# Replacements in a minibinder against the Geodermatophilaceae mini-circle protein

The target was the mini-circle protein from Geodermatophilaceae.

Target sequence: MTPEDDRTEAPLVGDEVPLLTGFLDFQRQTLAWKCAGLSPQQLATRAVATSDLTLLGMVRHLAAVETGWLVGFGGLPYDVWPDVIRDRDEQFRVDPATVTQEDVDAAWATWHAVTDAVGTVVDQLPLDTADRPWGRDDEFSLRWILLHLVEEYARHNGHADLLREALDGATGE

Starting binder: HLSEEELEELAKKFVKNFFEYQDYYYDYKAYGGDPDKLSDLKDNYEEAFDELAEEFDDEDELQEFIYDVFFKR

In silico complex, binder last:
Amino acid sequence: MTPEDDRTEAPLVGDEVPLLTGFLDFQRQTLAWKCAGLSPQQLATRAVATSDLTLLGMVRHLAAVETGWLVGFGGLPYDVWPDVIRDRDEQFRVDPATVTQEDVDAAWATWHAVTDAVGTVVDQLPLDTADRPWGRDDEFSLRWILLHLVEEYARHNGHADLLREALDGATGE
Amino acid sequence: HLSEEELEELAKKFVKNFFEYQDYYYDYKAYGGDPDKLSDLKDNYEEAFDELAEEFDDEDELQEFIYDVFFKR
């Protein structure tokens, strides 16, 4: 019932960058783990009666969140940004009756492109680097943004836990 | 019709409004909320996008223009 758990945990000791990226990567893997083995229809299902959230919608949302925070950060060039903006209408295609495997595959492809681009930013810049993310008036340090991304993924993965359990009874954190 | 500066400002407005919509969209889907606020946020980014799109014949050129504005802040 529970899908295979291949997630890599953060290191227990070490420098700050591997710790922060380890926690973020664990959260990213947790989202994928909660979605694993489900049909497109299940991924598009509003499985909790008090909420309109879907697992597919969360994949799309988290790609947009990472893009808004870190793509282009520090002036580093990336070409994933147009794909996120170009796909703005996909968030409204969460109808289980019409969703396709191609819709699911596209959402993951975008998410992977974004997380790869963000990884490049983290690999190249010191944690104290400060810049203004798109759509925000204030500067934020890379350190602050990484902590915020861990926080946001963890909150959303808590929602994913309940969605997954409602869909097929699978549990785990 | 629009100057380069006006196009740039419109692209910035679109991107800012797009992420404001995305931020609220999740909370609305998760917990419910104000459907008028959701609709207003959607209208804000769509109006900016539609006005910008009228200035380009090619969607790929439009996307590249938005990309250039975003990376050249």
């Amino acid at each position: 019932m529970t899908p295979e758990d291949d997630r890599t945990e953060a290191p227990l000791v070490g420098d700050e960058v591997p710790l922060l990226t380890g926690f973020l990567d664990f959260q990213r893997q947790t989202l994928a783990w909660k979605c694993a083995g489900l049909s497109p229809q299940q991924l598009a299902t509003r499985a909790v009666a008090t909420s309109d959230l879907t697992l597919l919608g969360m994949v799309r949302h988290l790609a947009a969140v990472e893009t808004g925070w870190l793509v282009g950060f520090g002036g580093l060039p990336y070409d994933v940004w147009p794909d996120v903006i170009r796909d703005r209408d996909e968030q409204f295609r969460v109808d289980p009756a019409t969703v396709t495997q191609e819709d699911v595959d596209a959402a993951w492809a975008t998410w992977h492109a974004v997380t790869d681009a963000v990884g490049t930013v983290v690999d190249q810049l010191p944690l104290d680097t400060a810049d203004r993310p798109w759509g925000r008036d204030d500067e934020f340090s890379l350190r602050w943004i990484l902590l915020h991304l861990v926080e946001e993924y963890a909150r959303h993965n808590g929602h994913a836990d309940l969605l997954r359990e409602a869909l097929d009874g699978a549990t785990g954190e | 019709h629009l100057s380069e500066e006006e196009l740039e400002e419109l692209a910035k407005k679109f991107v800012k409004n797009f992420f404001e919509y995305q931020d609220y969209y999740y909370d609305y889907k998760a917990y419910g909320g104000d459907p008028d606020k959701l609709s207003d946020l959607k209208d804000n980014y769509e109006e900016a996008f539609d006005e910008l799109a009228e200035e380009f014949d090619d969607e790929d050129e439009l996307q590249e223009f938005i990309y250039d504005v975003f990376f050249k802040r």

Nothing was measured experimentally; all structures and effects on binding were computed predictions.

## Q63L

Q63L, in the binder's third helix, was predicted to strengthen binding. Glutamine had rested against target R86. Leucine kept that contact, added target P82 and I85, and made a backbone hydrogen bond to W81. A nonpolar side chain probably suited this largely hydrophobic patch better. The mutant became the running best.

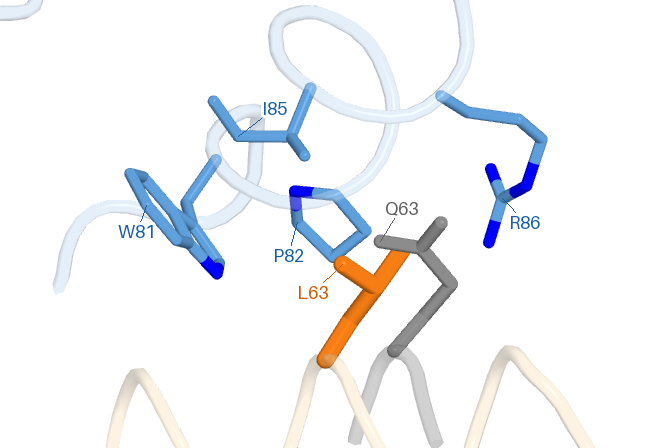
Q63L, with the old side chain in gray, the new one in orange, and target W81, P82, I85 and R86 in blue. Only one of the repeated predictions is pictured each time, with dashes for its possible hydrogen bonds; the text counts only contacts that most of the models share.

## K29E

K29E, in the first helix, was predicted to weaken binding greatly. Lysine had lain against target D52 and L53, with backbone hydrogen bonds to that loop. The mutant could not be placed reliably, but repulsion between glutamate and target D52 was a plausible cause.

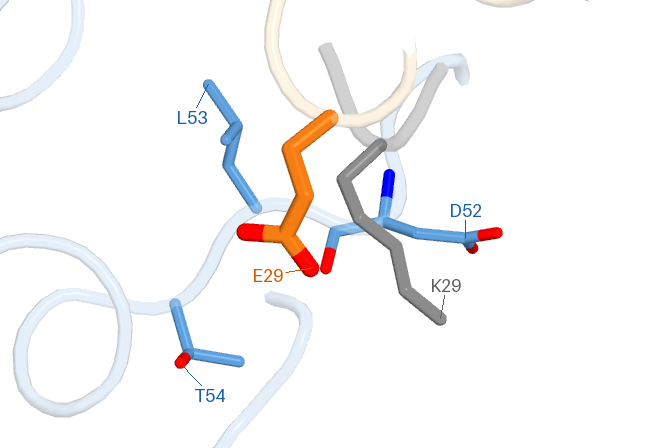
K29E laid onto the earlier pose, beside target D52, L53 and T54.

## Y25R, F70N and F71K

Together, Y25R, F70N and F71K were predicted to be very harmful. Binder Y25 had contacted target F92, while in the third helix F70 had met target W134 and F71 the target's G75–P77 loop. No dependable complex emerged. Losing these aromatic rings at once may have cost too much packing, though no single replacement could be blamed.

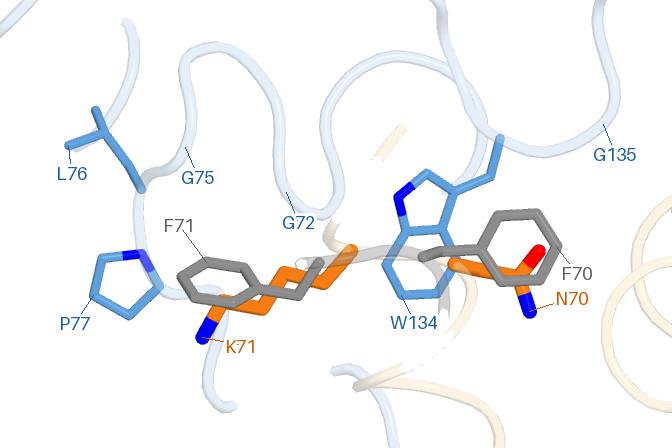
F71K and F70N on the earlier pose, near target G75, L76, P77 and W134.

## F19Y

The F19Y mutant was predicted to bind far more weakly. This first-helix phenylalanine had sat against target G68 and W134. Glycine lets a ring approach a helix closely, so there may have been no room for an added hydroxyl, although the mutant's placement was too uncertain to confirm this.

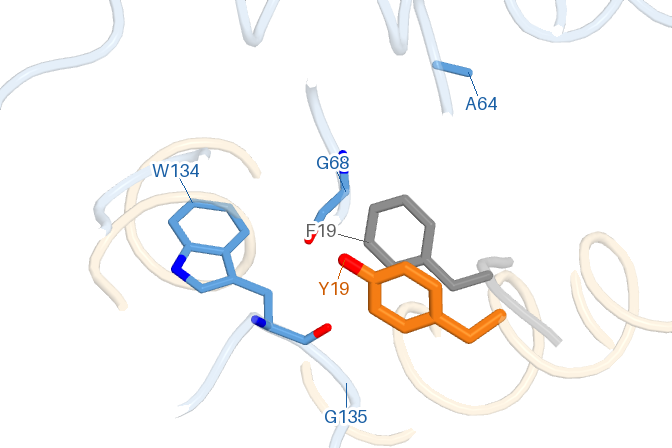
F19Y overlaid on the earlier pose, with target A64, G68 and W134.

## Q22N, Y25K and F70L

Combining Q22N, Y25K and F70L was predicted to weaken binding sharply. Binder Q22 had touched target A64, Y25 had hydrogen-bonded to the backbone of target F92, and F70 had leaned on target W134. Without a trustworthy bound structure, the effects of shortening the amide and removing the rings remained unclear.

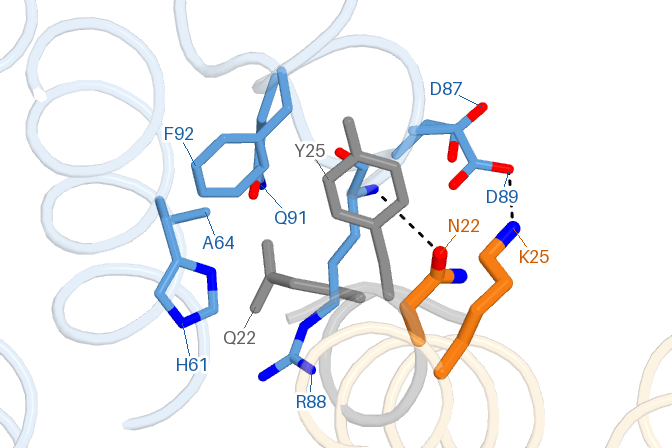
Q22N and Y25K, with target H61, A64, Q91 and F92.

## Y26Q

Y26Q, in the first helix, was predicted to be harmless, leaving binding about unchanged. Tyrosine had nestled among target L53, H61, H156 and H159, hydrogen-bonding to H156 and H159. Glutamine kept only the packing against H61 and H156. Gains elsewhere, including a salt bridge from binder R73 to target D131, may have compensated. The replacement was not carried forward.

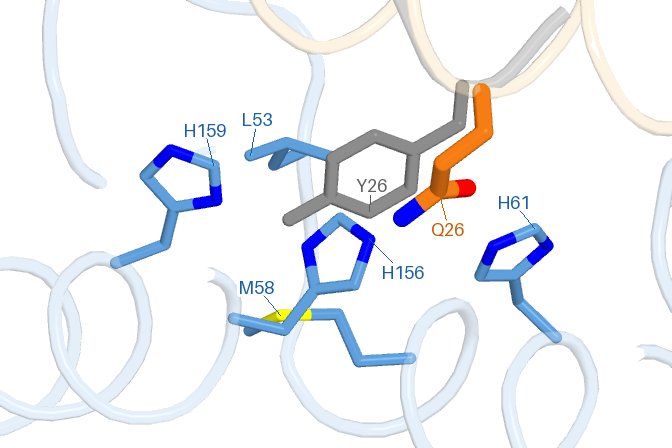
Y26Q among target L53, M58, H61, H156 and H159.

## F14Y, F19A and Y45W

The mutant carrying F14Y, F19A and Y45W was predicted to bind much more weakly. Binder F14 had covered target I85, and F19 target G68 and W134, while second-helix Y45 had only grazed target R88 and D89. The new binding geometry was unresolved. Removing the F19 ring could have left a gap, but that effect was not isolated.

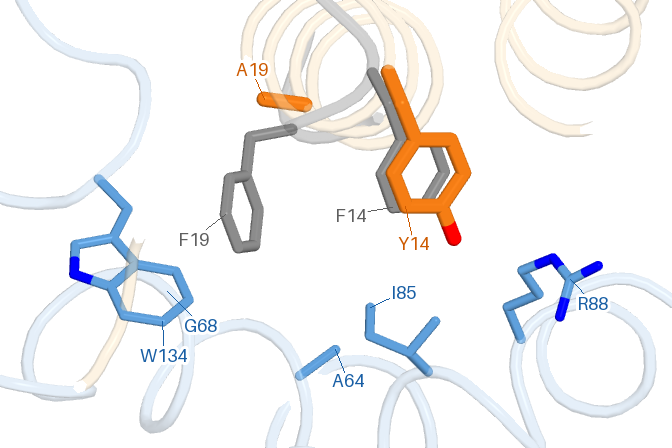
F19A and F14Y on the earlier pose, near target G68, I85, R88 and W134.

## F14M, F18L and D27W

F14M, F18L and D27W, all in the first helix, were jointly predicted to be harmful. Methionine preserved the contact with target I85, but leucine reached only target V84, where F18 had spanned I85 and R88. Aspartate had brushed target R155, and tryptophan found no lasting partner. Reduced coverage around target I85 may have contributed.

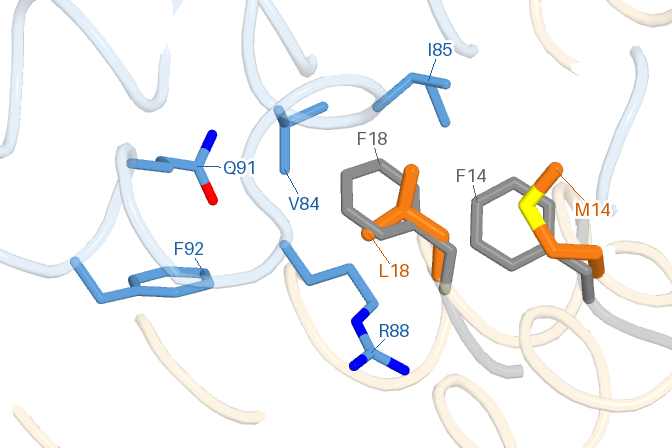
F18L and F14M beside target V84, I85 and R88.

## Y21W, Q22R and L63D

A large loss of binding was predicted for Y21W, Q22R and L63D. Binder Y21 had contacted target F92, Q22 target A64, and L63 the patch around target P82 and I85. The mutant found no convincing orientation. Aspartate on a hydrophobic patch and bulkier side chains in the first helix were both possible liabilities.

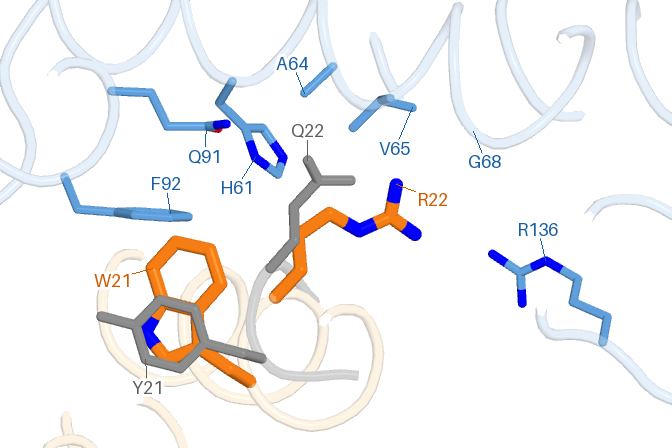
Q22R and Y21W laid onto the earlier pose, with target H61, A64, Q91 and F92.

## K29Q, L63N and F70Y

K29Q, L63N and F70Y were predicted to weaken binding severely. The original residues had engaged the target's D52 loop, I85 patch and W134, respectively, and the new contacts could not be established. Asparagine plausibly surrendered leucine's nonpolar advantage, though the other replacements may also have mattered.

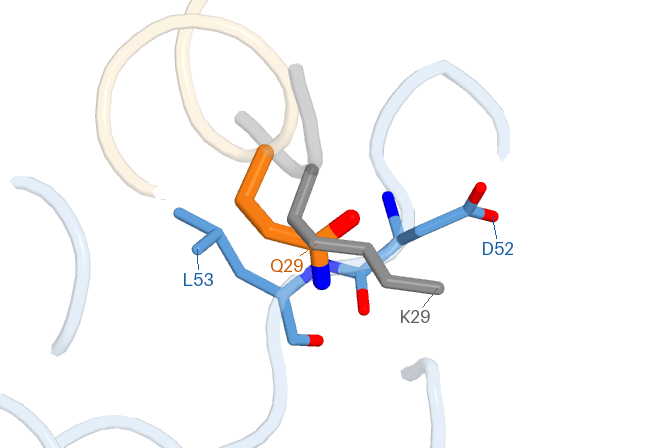
K29Q on the earlier pose, next to target D52 and L53.

## S39E, F70N and F71Q

With S39E, F70N and F71Q, the binder was predicted to bind more tightly. N70 stayed against target W134 and gained a backbone hydrogen bond to it. Q71 traded phenylalanine's loop packing for hydrogen bonds to the backbone of target G75 and L76, and touched G72 and W134. Position 39, in the second helix, had no stable partner before or after.

Amides may have suited the exposed target backbone here. F70N had also appeared in a mutant predicted to bind far more weakly, so its companions evidently mattered. All three replacements joined Q63L in the running best.

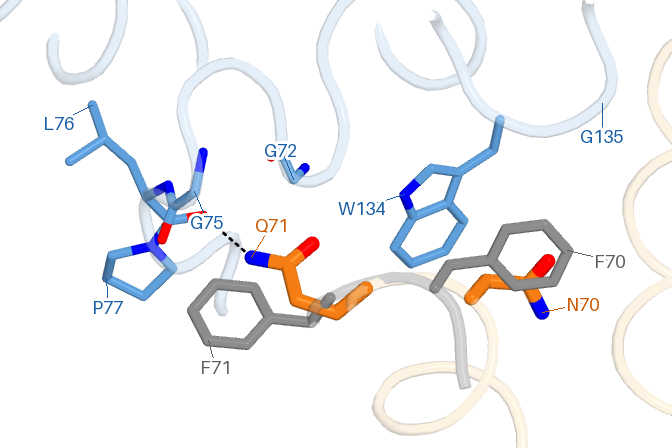
F71Q and F70N, with target G72, G75, L76 and W134.

## Y25S, K29A and P35E

Y25S, K29A and P35E were predicted to be helpful as a set. Serine gave up tyrosine's hydrogen bond and most of its contact with target F92. Alanine kept the backbone hydrogen bonds to target S51 and D52 and added packing against L53 and F92. Position 35 remained without a steady contact.

Elsewhere, binder Q22 gained a hydrogen bond to target Q91, and binder K42 a salt bridge to target E90. Smaller side chains may have let the first helix settle more snugly. This mutant became the running best.

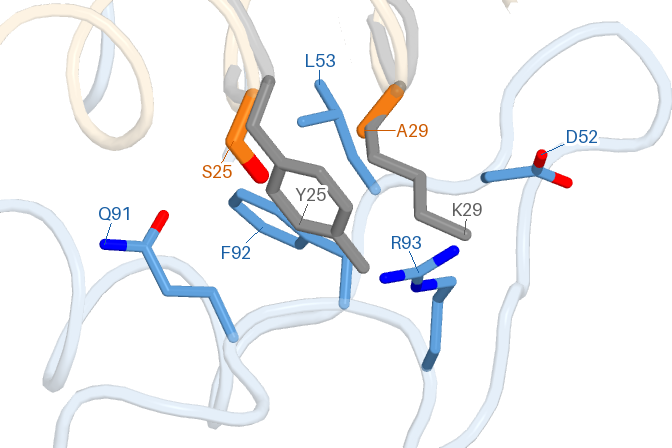
K29A and Y25S near target D52, L53, Q91 and F92.

## A29I, Y31A and E39D

The A29I, Y31A and E39D mutant was predicted to bind far more weakly. Isoleucine still touched target L53 and F92 but lost the backbone hydrogen bonds to S51 and D52. Y31A removed a hydrogen bond to target H159, and binder Y26 lost its own to target H156 and H159. D39 retained the salt bridge that E39 had by then formed with target R93, so the first-helix replacements seemed the likelier causes.

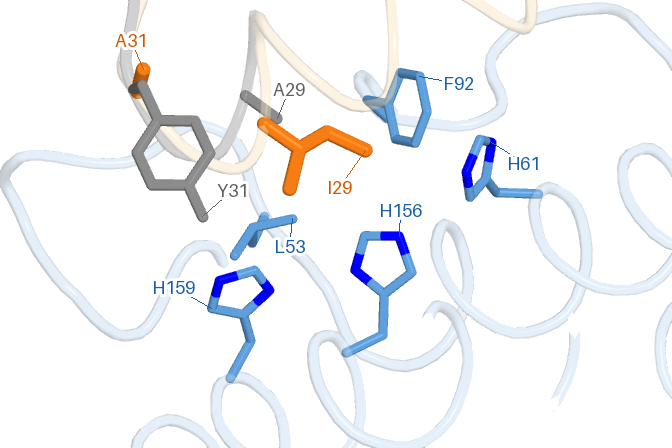
A29I and Y31A, with the old binder laid onto the new pose, near target L53, F92 and H159.

## K16T, S25I and Y26H

K16T, S25I and Y26H were predicted to weaken binding. Threonine, like lysine, only skimmed target G135, and isoleucine gained packing against target F92. Histidine kept the hydrogen bonds to target H156 and H159 but no longer reached M58 or F92. The smaller ring may have filled this pocket less well, although it was not tested alone.

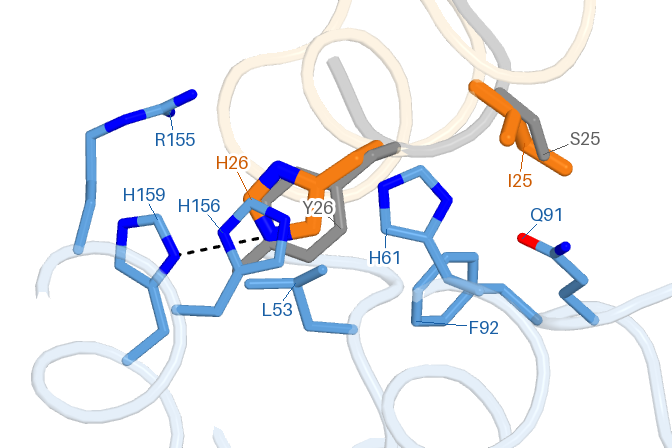
Y26H and S25I, with target L53, H61, F92, H156 and H159.

## Y26F

On its own, Y26F was predicted to be harmful. Phenylalanine retained all of tyrosine's packing partners but could not hydrogen-bond to target H156 and H159. The hydroxyl therefore appeared useful on this ring. It was not a universal requirement, since Y26Q had shed the same bonds without predicted cost in an earlier background.

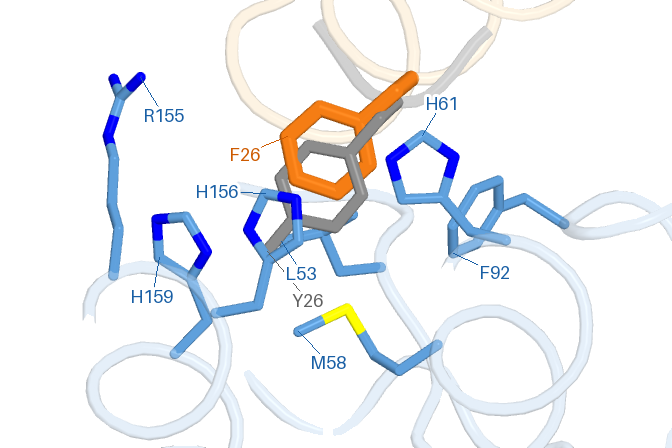
Y26F among target L53, M58, H61, F92, H156 and H159.

## Q22N, S25Y and Y26F

Much weaker binding was predicted for Q22N, S25Y and Y26F. Asparagine held the hydrogen bond to target Q91 but lost glutamine's contacts with H61 and A64. F26 again lacked the bonds to the target histidines. Y25 packed along target Q91, F92 and R93 and hydrogen-bonded to R93, yet the predicted loss exceeded that of Y26F alone, implicating Q22N, S25Y or both.

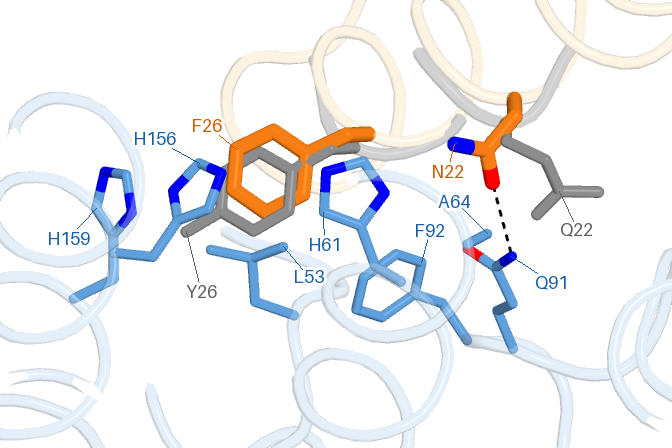
Y26F and Q22N, with target H61, A64, Q91, H156 and H159.

## A29V

A29V was predicted to weaken binding. Valine kept all of alanine's contacts, while binder Y26 lost touch with target M58. The branched side chain might have nudged the helix, but the contacts did not clearly explain the result, and alanine stayed.

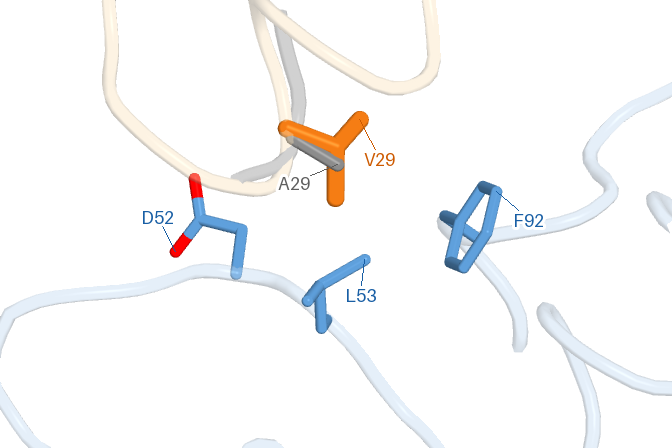
A29V beside target D52, L53 and F92.

## The resulting design

The best design overall carried Y25S, K29A, P35E, S39E, Q63L, F70N and F71Q. It was predicted to bind far more tightly than the starting binder, with a confidently modelled interface.

Final binder: HLSEEELEELAKKFVKNFFEYQDYSYDYAAYGGDEDKLEDLKDNYEEAFDELAEEFDDEDELLEFIYDVNQKR

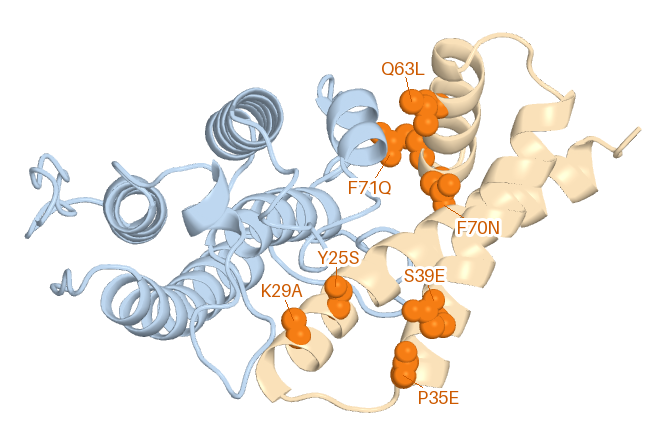
The whole final complex, with the target pale blue, the binder pale orange and the side chains that differ from the start as orange spheres.

## What the target wants from a binder

The predictions favored an aromatic face on the binder's first helix: F14 and F18 around target I85, F19 over target G68, and Y26 both packing and hydrogen-bonding among the target histidines. Binder Q22 and Y31 added hydrogen bonds to target Q91 and H159, respectively. Alanine was preferred at 29, alongside serine at 25.

On the third helix, they favored leucine at 63 against target P82 and I85, the only gain traced to a single replacement. Amides at 70 and 71, near target W134, were favored as part of a set with E39.

The predictions argued against glutamate or β-branched side chains at 29, adding a hydroxyl to F19, and removing it from Y26. Shrinking F18 or F19, replacing Q22 or Y31, and placing aspartate or asparagine at 63 also looked unfavorable, though only in combination with other replacements.